# Designing a minibinder for a DUF4440 domain-containing protein

The target is a DUF4440 domain-containing protein from Actinomycetes.

Target sequence: MNTESAIDVVRRVYAALAAGDVEALAELTDPDVEIFQSERLPYGGFHQGLTGLQAFLGGVRTALDSEIEVGPLFVAGDRVVQIGRSRGTARATGASFDVPEVQVWKVYNGRILGLTVYLDDSALVTALTAEPAA

Starting binder sequence: MRRREEEEEEEEEAERRELRQLRAGAREIIRELREDGQISEEQAEYVRDAFLEIYERIRRRLRER

The structures and binding effects described here are a computer model's estimates, and none has been measured.

## The first helix and the loop

The starting design is the current lead, and its I29 rests against target V81 and V104. What does the substitution I29T do?

Prediction: Modelled binding is about the same, so the current lead stays. The smaller, polar threonine only grazes both valines, while binder E53 gains a salt bridge to target R85. Close packing here seems dispensable.

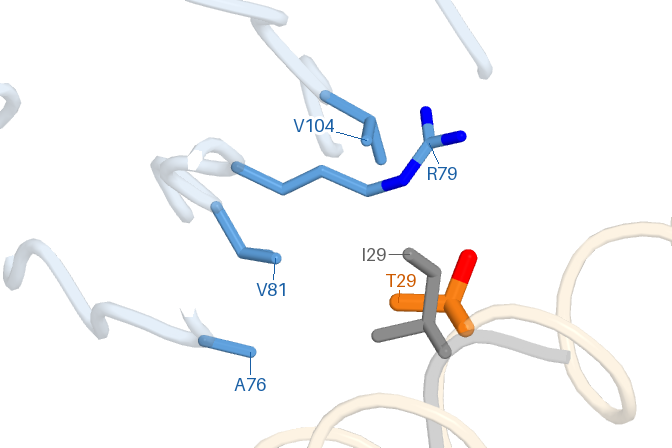
I29T beside target A76, R79, V81 and V104, with the old side chain gray, the new one orange and the target's residues blue. Only one of the repeated predictions is pictured each time, with dashes for its possible hydrogen bonds; a bond that most other predictions lack is treated as absent in the text.

Binder Q38, in the loop between the helices, has no lasting contact with the target. How does Q38R fare?

Prediction: Computed binding hardly moves, and the substitution is not kept. Arginine reaches target V75, and binder E11 pairs with target R40, but these additions apparently count for little.

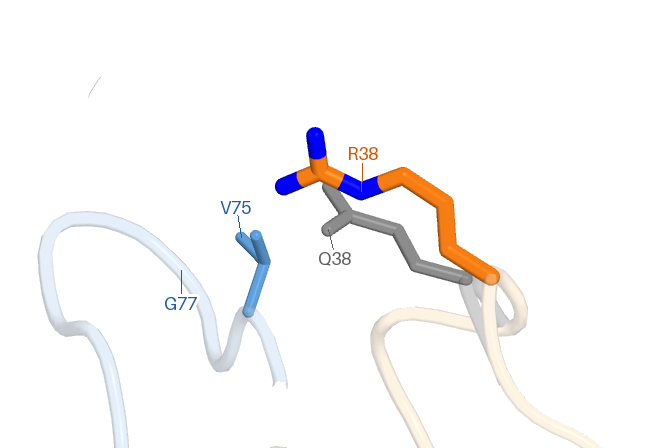
Q38R near target V75 and G77.

## Across both helices

Binder E18 touches target S38 and the like-charged D121, while binder E32 meets target A76 and R79. Binder V47 lies on target F74 and I83, and binder I58 on target D120. What follows from E18N, E32D, V47I and I58K?

Prediction: Binding is predicted to be weaker, and the current lead stands. The new lysine pairs with target D121 but nears the positive R40, and the asparagine makes scant contact. Binder E28 loses its salt bridge to target R79, and binder I54 leaves target V102. These losses may outweigh the new charge pairs.

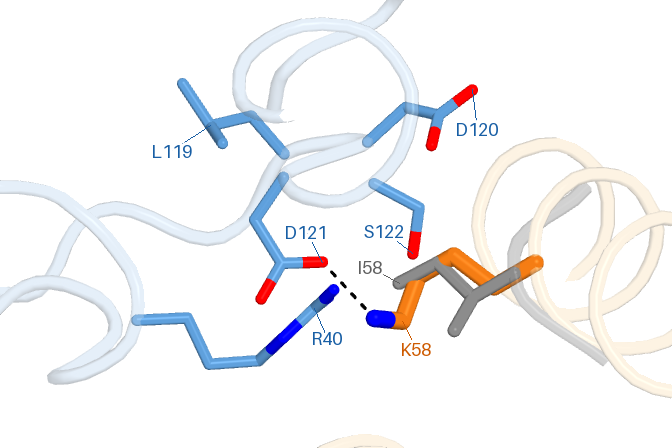
I58K among target R40, D120 and D121.

Binder D36 hydrogen-bonds to the backbone of target G77. Binder A50 sits on target I83, binder F51 on target V102 and Y118, and binder R57 on target P100, with a salt bridge to D120. What about D36E, A50L, F51L and R57K?

Prediction: Predicted binding is far weaker, with no reliable placement of the binder, so the design is dropped. Reshaping neighboring positions 50 and 51 may spoil the hydrophobic fit, but there are no trustworthy contacts to check this against.

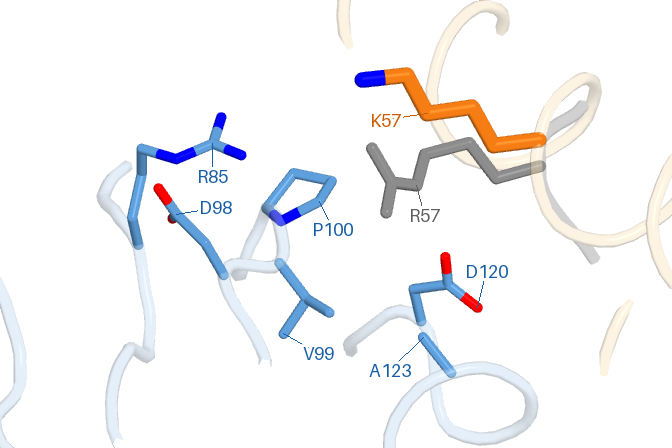
R57K, overlaid on the current lead's pose, near target R85, P100 and D120.

Binder E18 and E32 contact target S38 and R79 respectively, while binder A50 and F51 cover target I83, V102 and Y118. How do E18D, E32D, A50M and F51M compare?

Prediction: This design is expected to bind more weakly and is set aside. Both methionines keep their positions' partners, and binder D18 bonds to target S38 and R40. However, binder Y46 loses target P72, and binder I54 loses target Y118. The altered side chains may shift the second helix enough to loosen its packing.

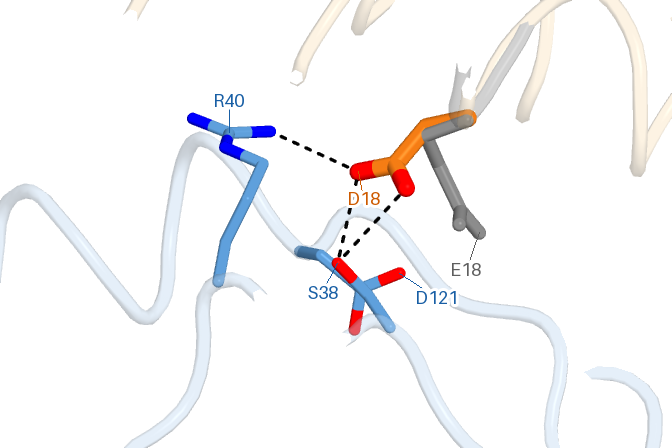
E18D with target S38, R40 and D121.

Binder E15 forms a salt bridge with target R40 and a hydrogen bond with S122, and binder I39 brushes target F74 and V75. Binder I54 nestles among target P100, E101, V102, Y118 and L119, near the pairing of binder R57 with target D120. What happens with E15W, I39F, I54F and R57Y?

Prediction: The computed result is much weaker binding and no dependable pose, so nothing carries forward. Aromatic bulk could crowd the site around position 54, and tyrosine cannot replace arginine's charge, though neither effect is isolated.

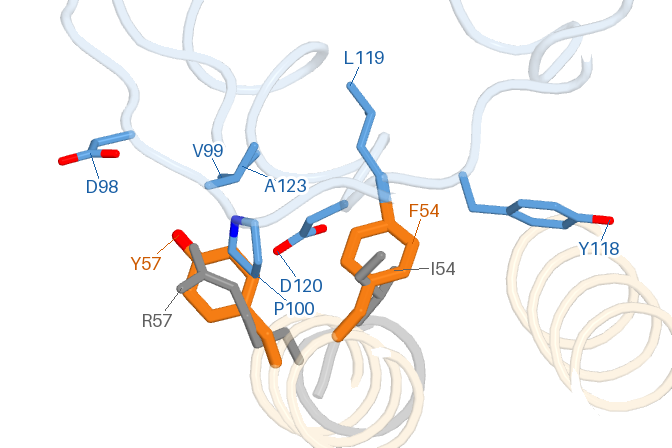
I54F and R57Y near target P100, Y118, L119 and D120.

Binder G25 lies just within reach of target Y118. Binder E53, I54 and R57 all touch target P100, with the isoleucine extending to V102 and Y118. What comes of G25K, E53D, I54A and R57Q?

Prediction: Modelled binding falls sharply, the binder's position becomes uncertain, and the design is discarded. Alanine probably leaves a gap, glutamine cannot form a salt bridge with target D120, and lysine may not fit beside target Y118.

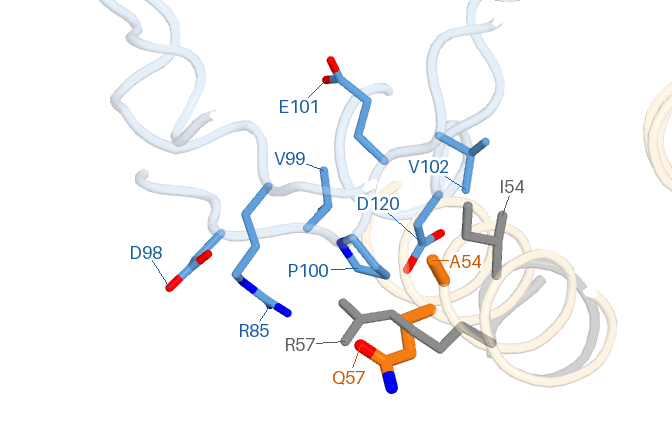
I54A and R57Q, overlaid on the current lead's pose, near target P100, V102 and D120.

## Around target R40 and the second helix

Binder E15 pairs with target R40 and hydrogen-bonds to target S122. What does E15M do alone?

Prediction: Predicted binding is stronger, and this design becomes the current lead. Methionine gives up both polar bonds but still lies against target R40. Binder E11 takes over the salt bridge, and binder R65 no longer sits near that positive charge. An arginine has a nonpolar stem as well as a charged tip, and this arrangement plausibly suits both.

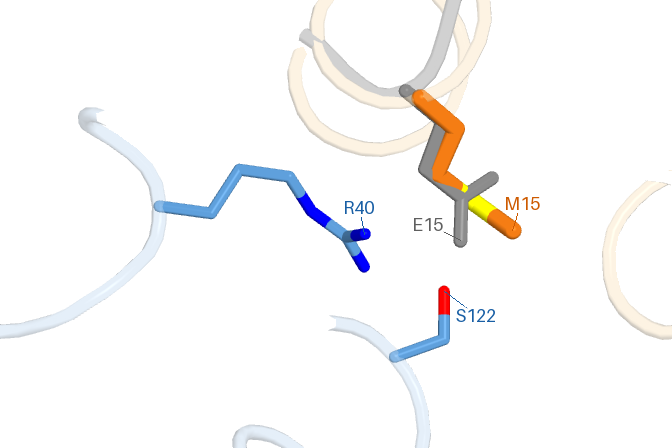
E15M beside target R40 and S122.

Binder E11 now pairs with target R40, and binder Y46 spreads over target P72, F74 and I83. Binder E53 touches target P100, and binder I58 touches target D120. What is the effect of E11T, Y46A, E53T and I58T?

Prediction: Weaker binding is expected, so the current lead holds. The smaller residues at 11, 46 and 58 hardly reach the target, and binder I54 loses target V102. Removing the tyrosine ring from a hydrophobic patch is a plausible cause, though the other substitutions may contribute.

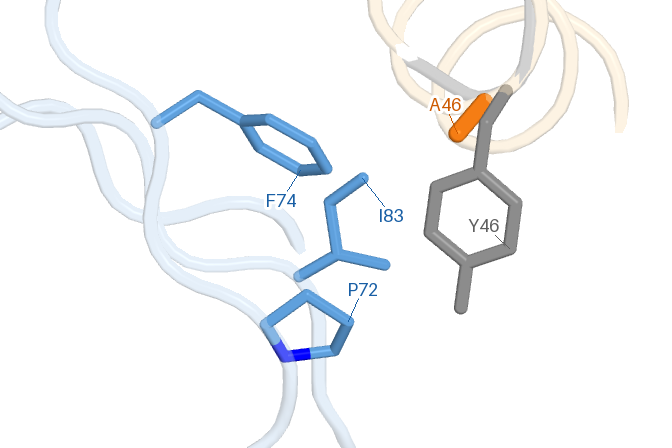
Y46A over target P72, F74 and I83.

## The edges of the interface

Binder Q38 still has no regular partner on the target. What does Q38R do alongside methionine at position 15?

Prediction: Computed binding is essentially unchanged, and glutamine stays. Arginine again rests on target V75, which suggests this peripheral contact adds little in either setting.

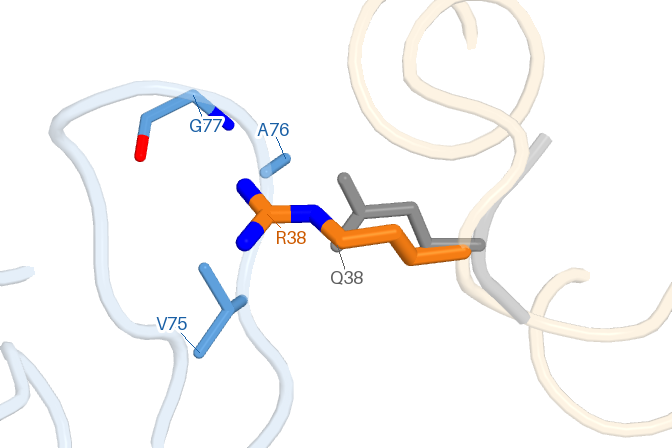
Q38R near target V75, A76 and G77.

In the current lead, binder R61 lies against target S122 and hydrogen-bonds to T126. How does R61Q fare?

Prediction: The two designs are predicted to bind about equally, so arginine remains. Glutamine keeps the contact with target S122 but loses the bond to T126, which therefore appears optional.

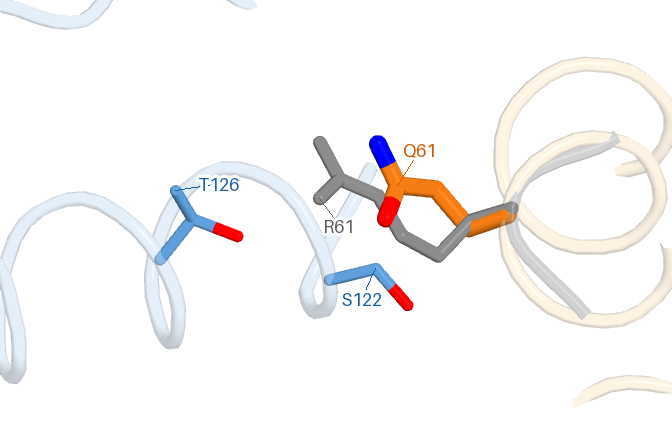
R61Q with target S122 and T126.

Binder A14 touches target R40, and binder R17 skims target E39. Binder D36 bonds to the backbone of target G77, and binder R61 to target T126. What results from A14Q, R17N, D36L and R61L?

Prediction: Modelled binding weakens, and none of these is adopted. The glutamine still meets target R40, but the asparagine loses contact. Leucine 36 trades a hydrogen bond for packing on target A76, leucine 61 scarcely meets target S122, and binder I54 slips off target V102. Several small losses may add up.

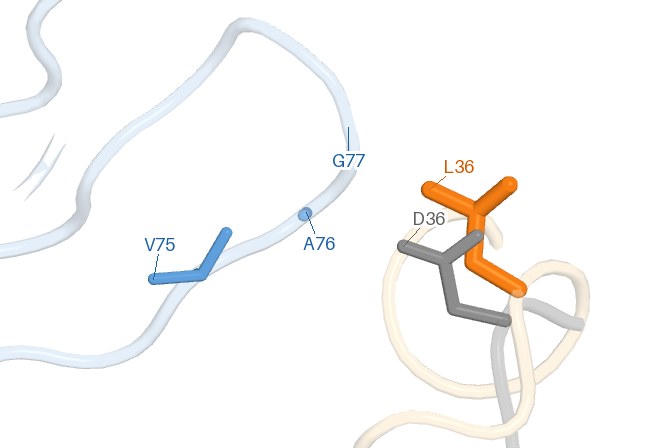
D36L near target V75, A76 and G77.

## The helix faces and the target's sheet

Binder A14 rests on target R40. Binder L22 contacts target Y118, which binder G25 only grazes, and binder E35 has no consistent partner. What about A14L, L22I, G25A and E35K?

Prediction: The design is expected to bind more strongly and takes over as the current lead, with all four substitutions. Leucine spans target E39 and R40, isoleucine and alanine both sit on target Y118, and lysine makes no lasting contact. Binder R17 pairs with target E39, binder I29 shifts toward target A76 and R79, and binder D36 loses its hydrogen bond. Fuller nonpolar packing and alanine's preference for helices may both help, but no substitution can be credited alone.

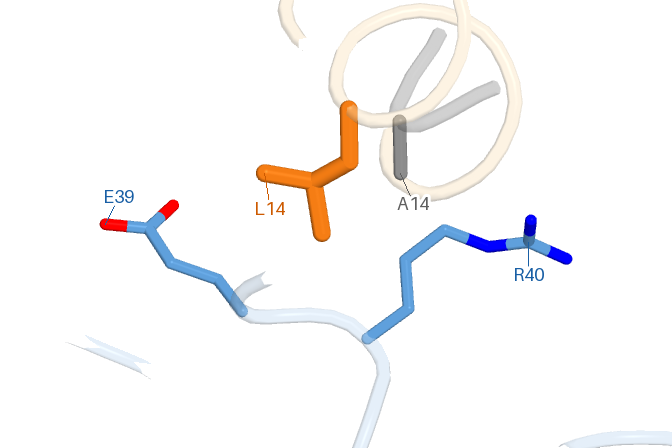
A14L against target E39 and R40.

Binder Q43 lies against target F74. Does Q43E make a difference?

Prediction: There is no appreciable change in computed binding, and the current lead stays. Glutamate keeps the contact, so this spot seems to tolerate a charge on a similarly shaped side chain.

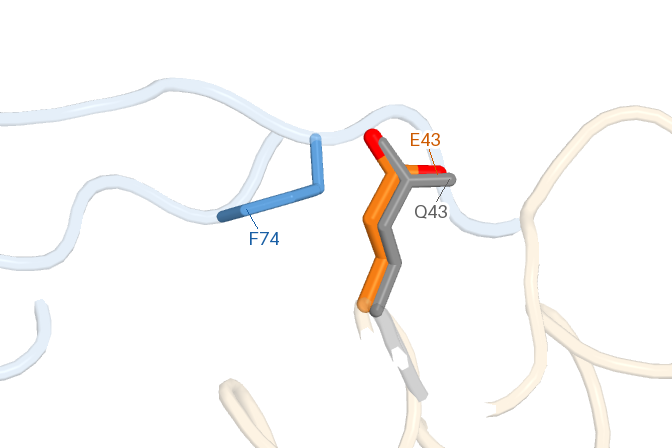
Q43E beside target F74.

Binder E18 touches target S38, and binder I22 touches target Y118. Binder V47 sits on target F74 and I83, while binder R57 pairs with target D120. What happens with E18K, I22L, V47W and R57W?

Prediction: Predicted binding is far weaker, and the design is left behind. The binder adopts a different pose, with lysine 18 near the like-charged target R79 and leucine 22 on target F74 and V81. Tryptophan 47 lies around target P72, and tryptophan 57 along target L119 to D121. Leucine 22 fitted earlier designs, so the bulky rings and charge changes are likelier causes.

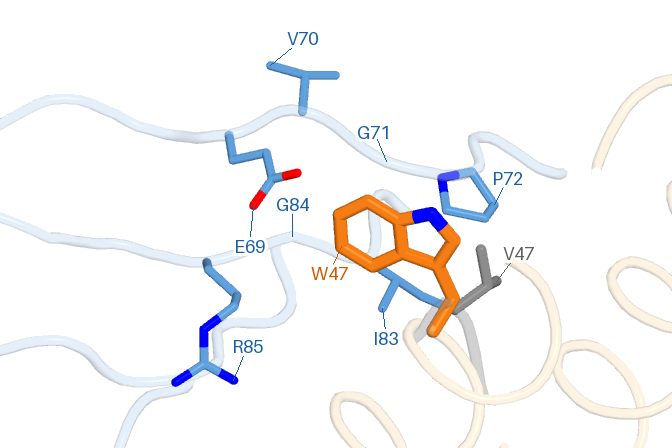
V47W near target E69, G71, P72 and I83, with the earlier binder overlaid on the new pose.

## The rim of the binding site

Binder R17 pairs with target E39, and binder I39 rests on target F74. Binder R61 contacts target S122 and T126, while binder E64 has no steady partner. How do R17K, I39T, R61G and E64G compare?

Prediction: Modelled binding stays about level, and the current lead is retained. Lysine preserves the salt bridge, threonine just brushes target V75, and neither glycine holds on to the target. The end of the binder's second helix appears to contribute little.

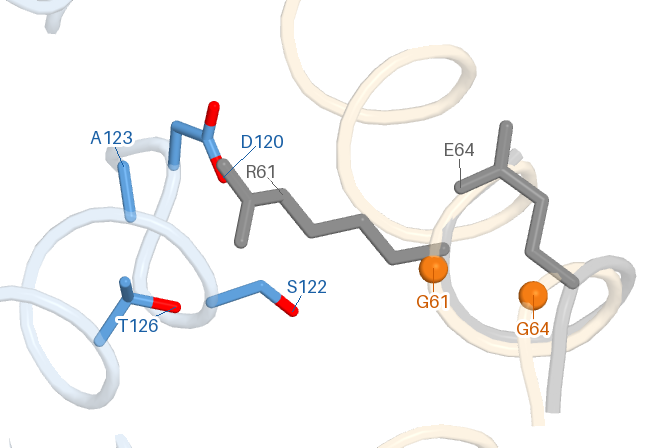
R61G and E64G near target D120, S122 and T126.

Binder E11 lies against target R40 and forms a salt bridge with it. What does E11Q do?

Prediction: Expected binding is much the same, so glutamate stays. Glutamine hydrogen-bonds to target R40, apparently an adequate replacement even though binder R65 comes near that arginine again.

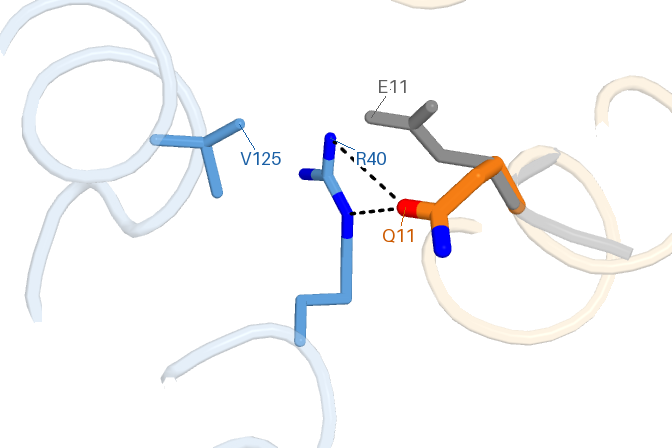
E11Q with target R40 and V125.

## What this target wants from a binder

The best design overall carries A14L, E15M, L22I, G25A and E35K. It is predicted to bind more strongly than the starting design, and its interface is modelled with confidence.

Final binder sequence: MRRREEEEEEEEELMRRELRQIRAAAREIIRELRKDGQISEEQAEYVRDAFLEIYERIRRRLRER

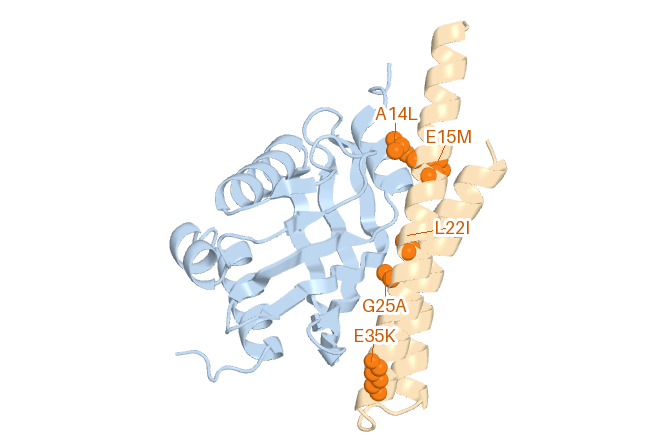
The final complex, with the target pale blue, the binder pale orange and side chains that differ from the start as orange spheres.

The predictions favor a closely fitted hydrophobic face on the binder's second helix. Binder Y46, V47 and A50 cover the patch formed by target P72, F74 and I83, while binder F51 and I54 cover target V102 and Y118. Binder R57 adds a salt bridge to target D120. Every design that alters these positions has weaker predicted binding, although each also changes other residues.

On the first helix, the predictions favor nonpolar side chains at 14 and 15 against target R40, with a polar partner for it at 11. They also favor isoleucine at 22 and alanine at 25 against target Y118, within a group of substitutions. Either arginine or lysine at 17 can pair with target E39.

Binder positions 29, 38, 43 and 61 tolerate the substitutions tried, so they look like lower priorities. The predictions argue against adding bulky aromatics to the central face, shrinking binder Y46 or I54, and accepting new polar bonds at the expense of central packing.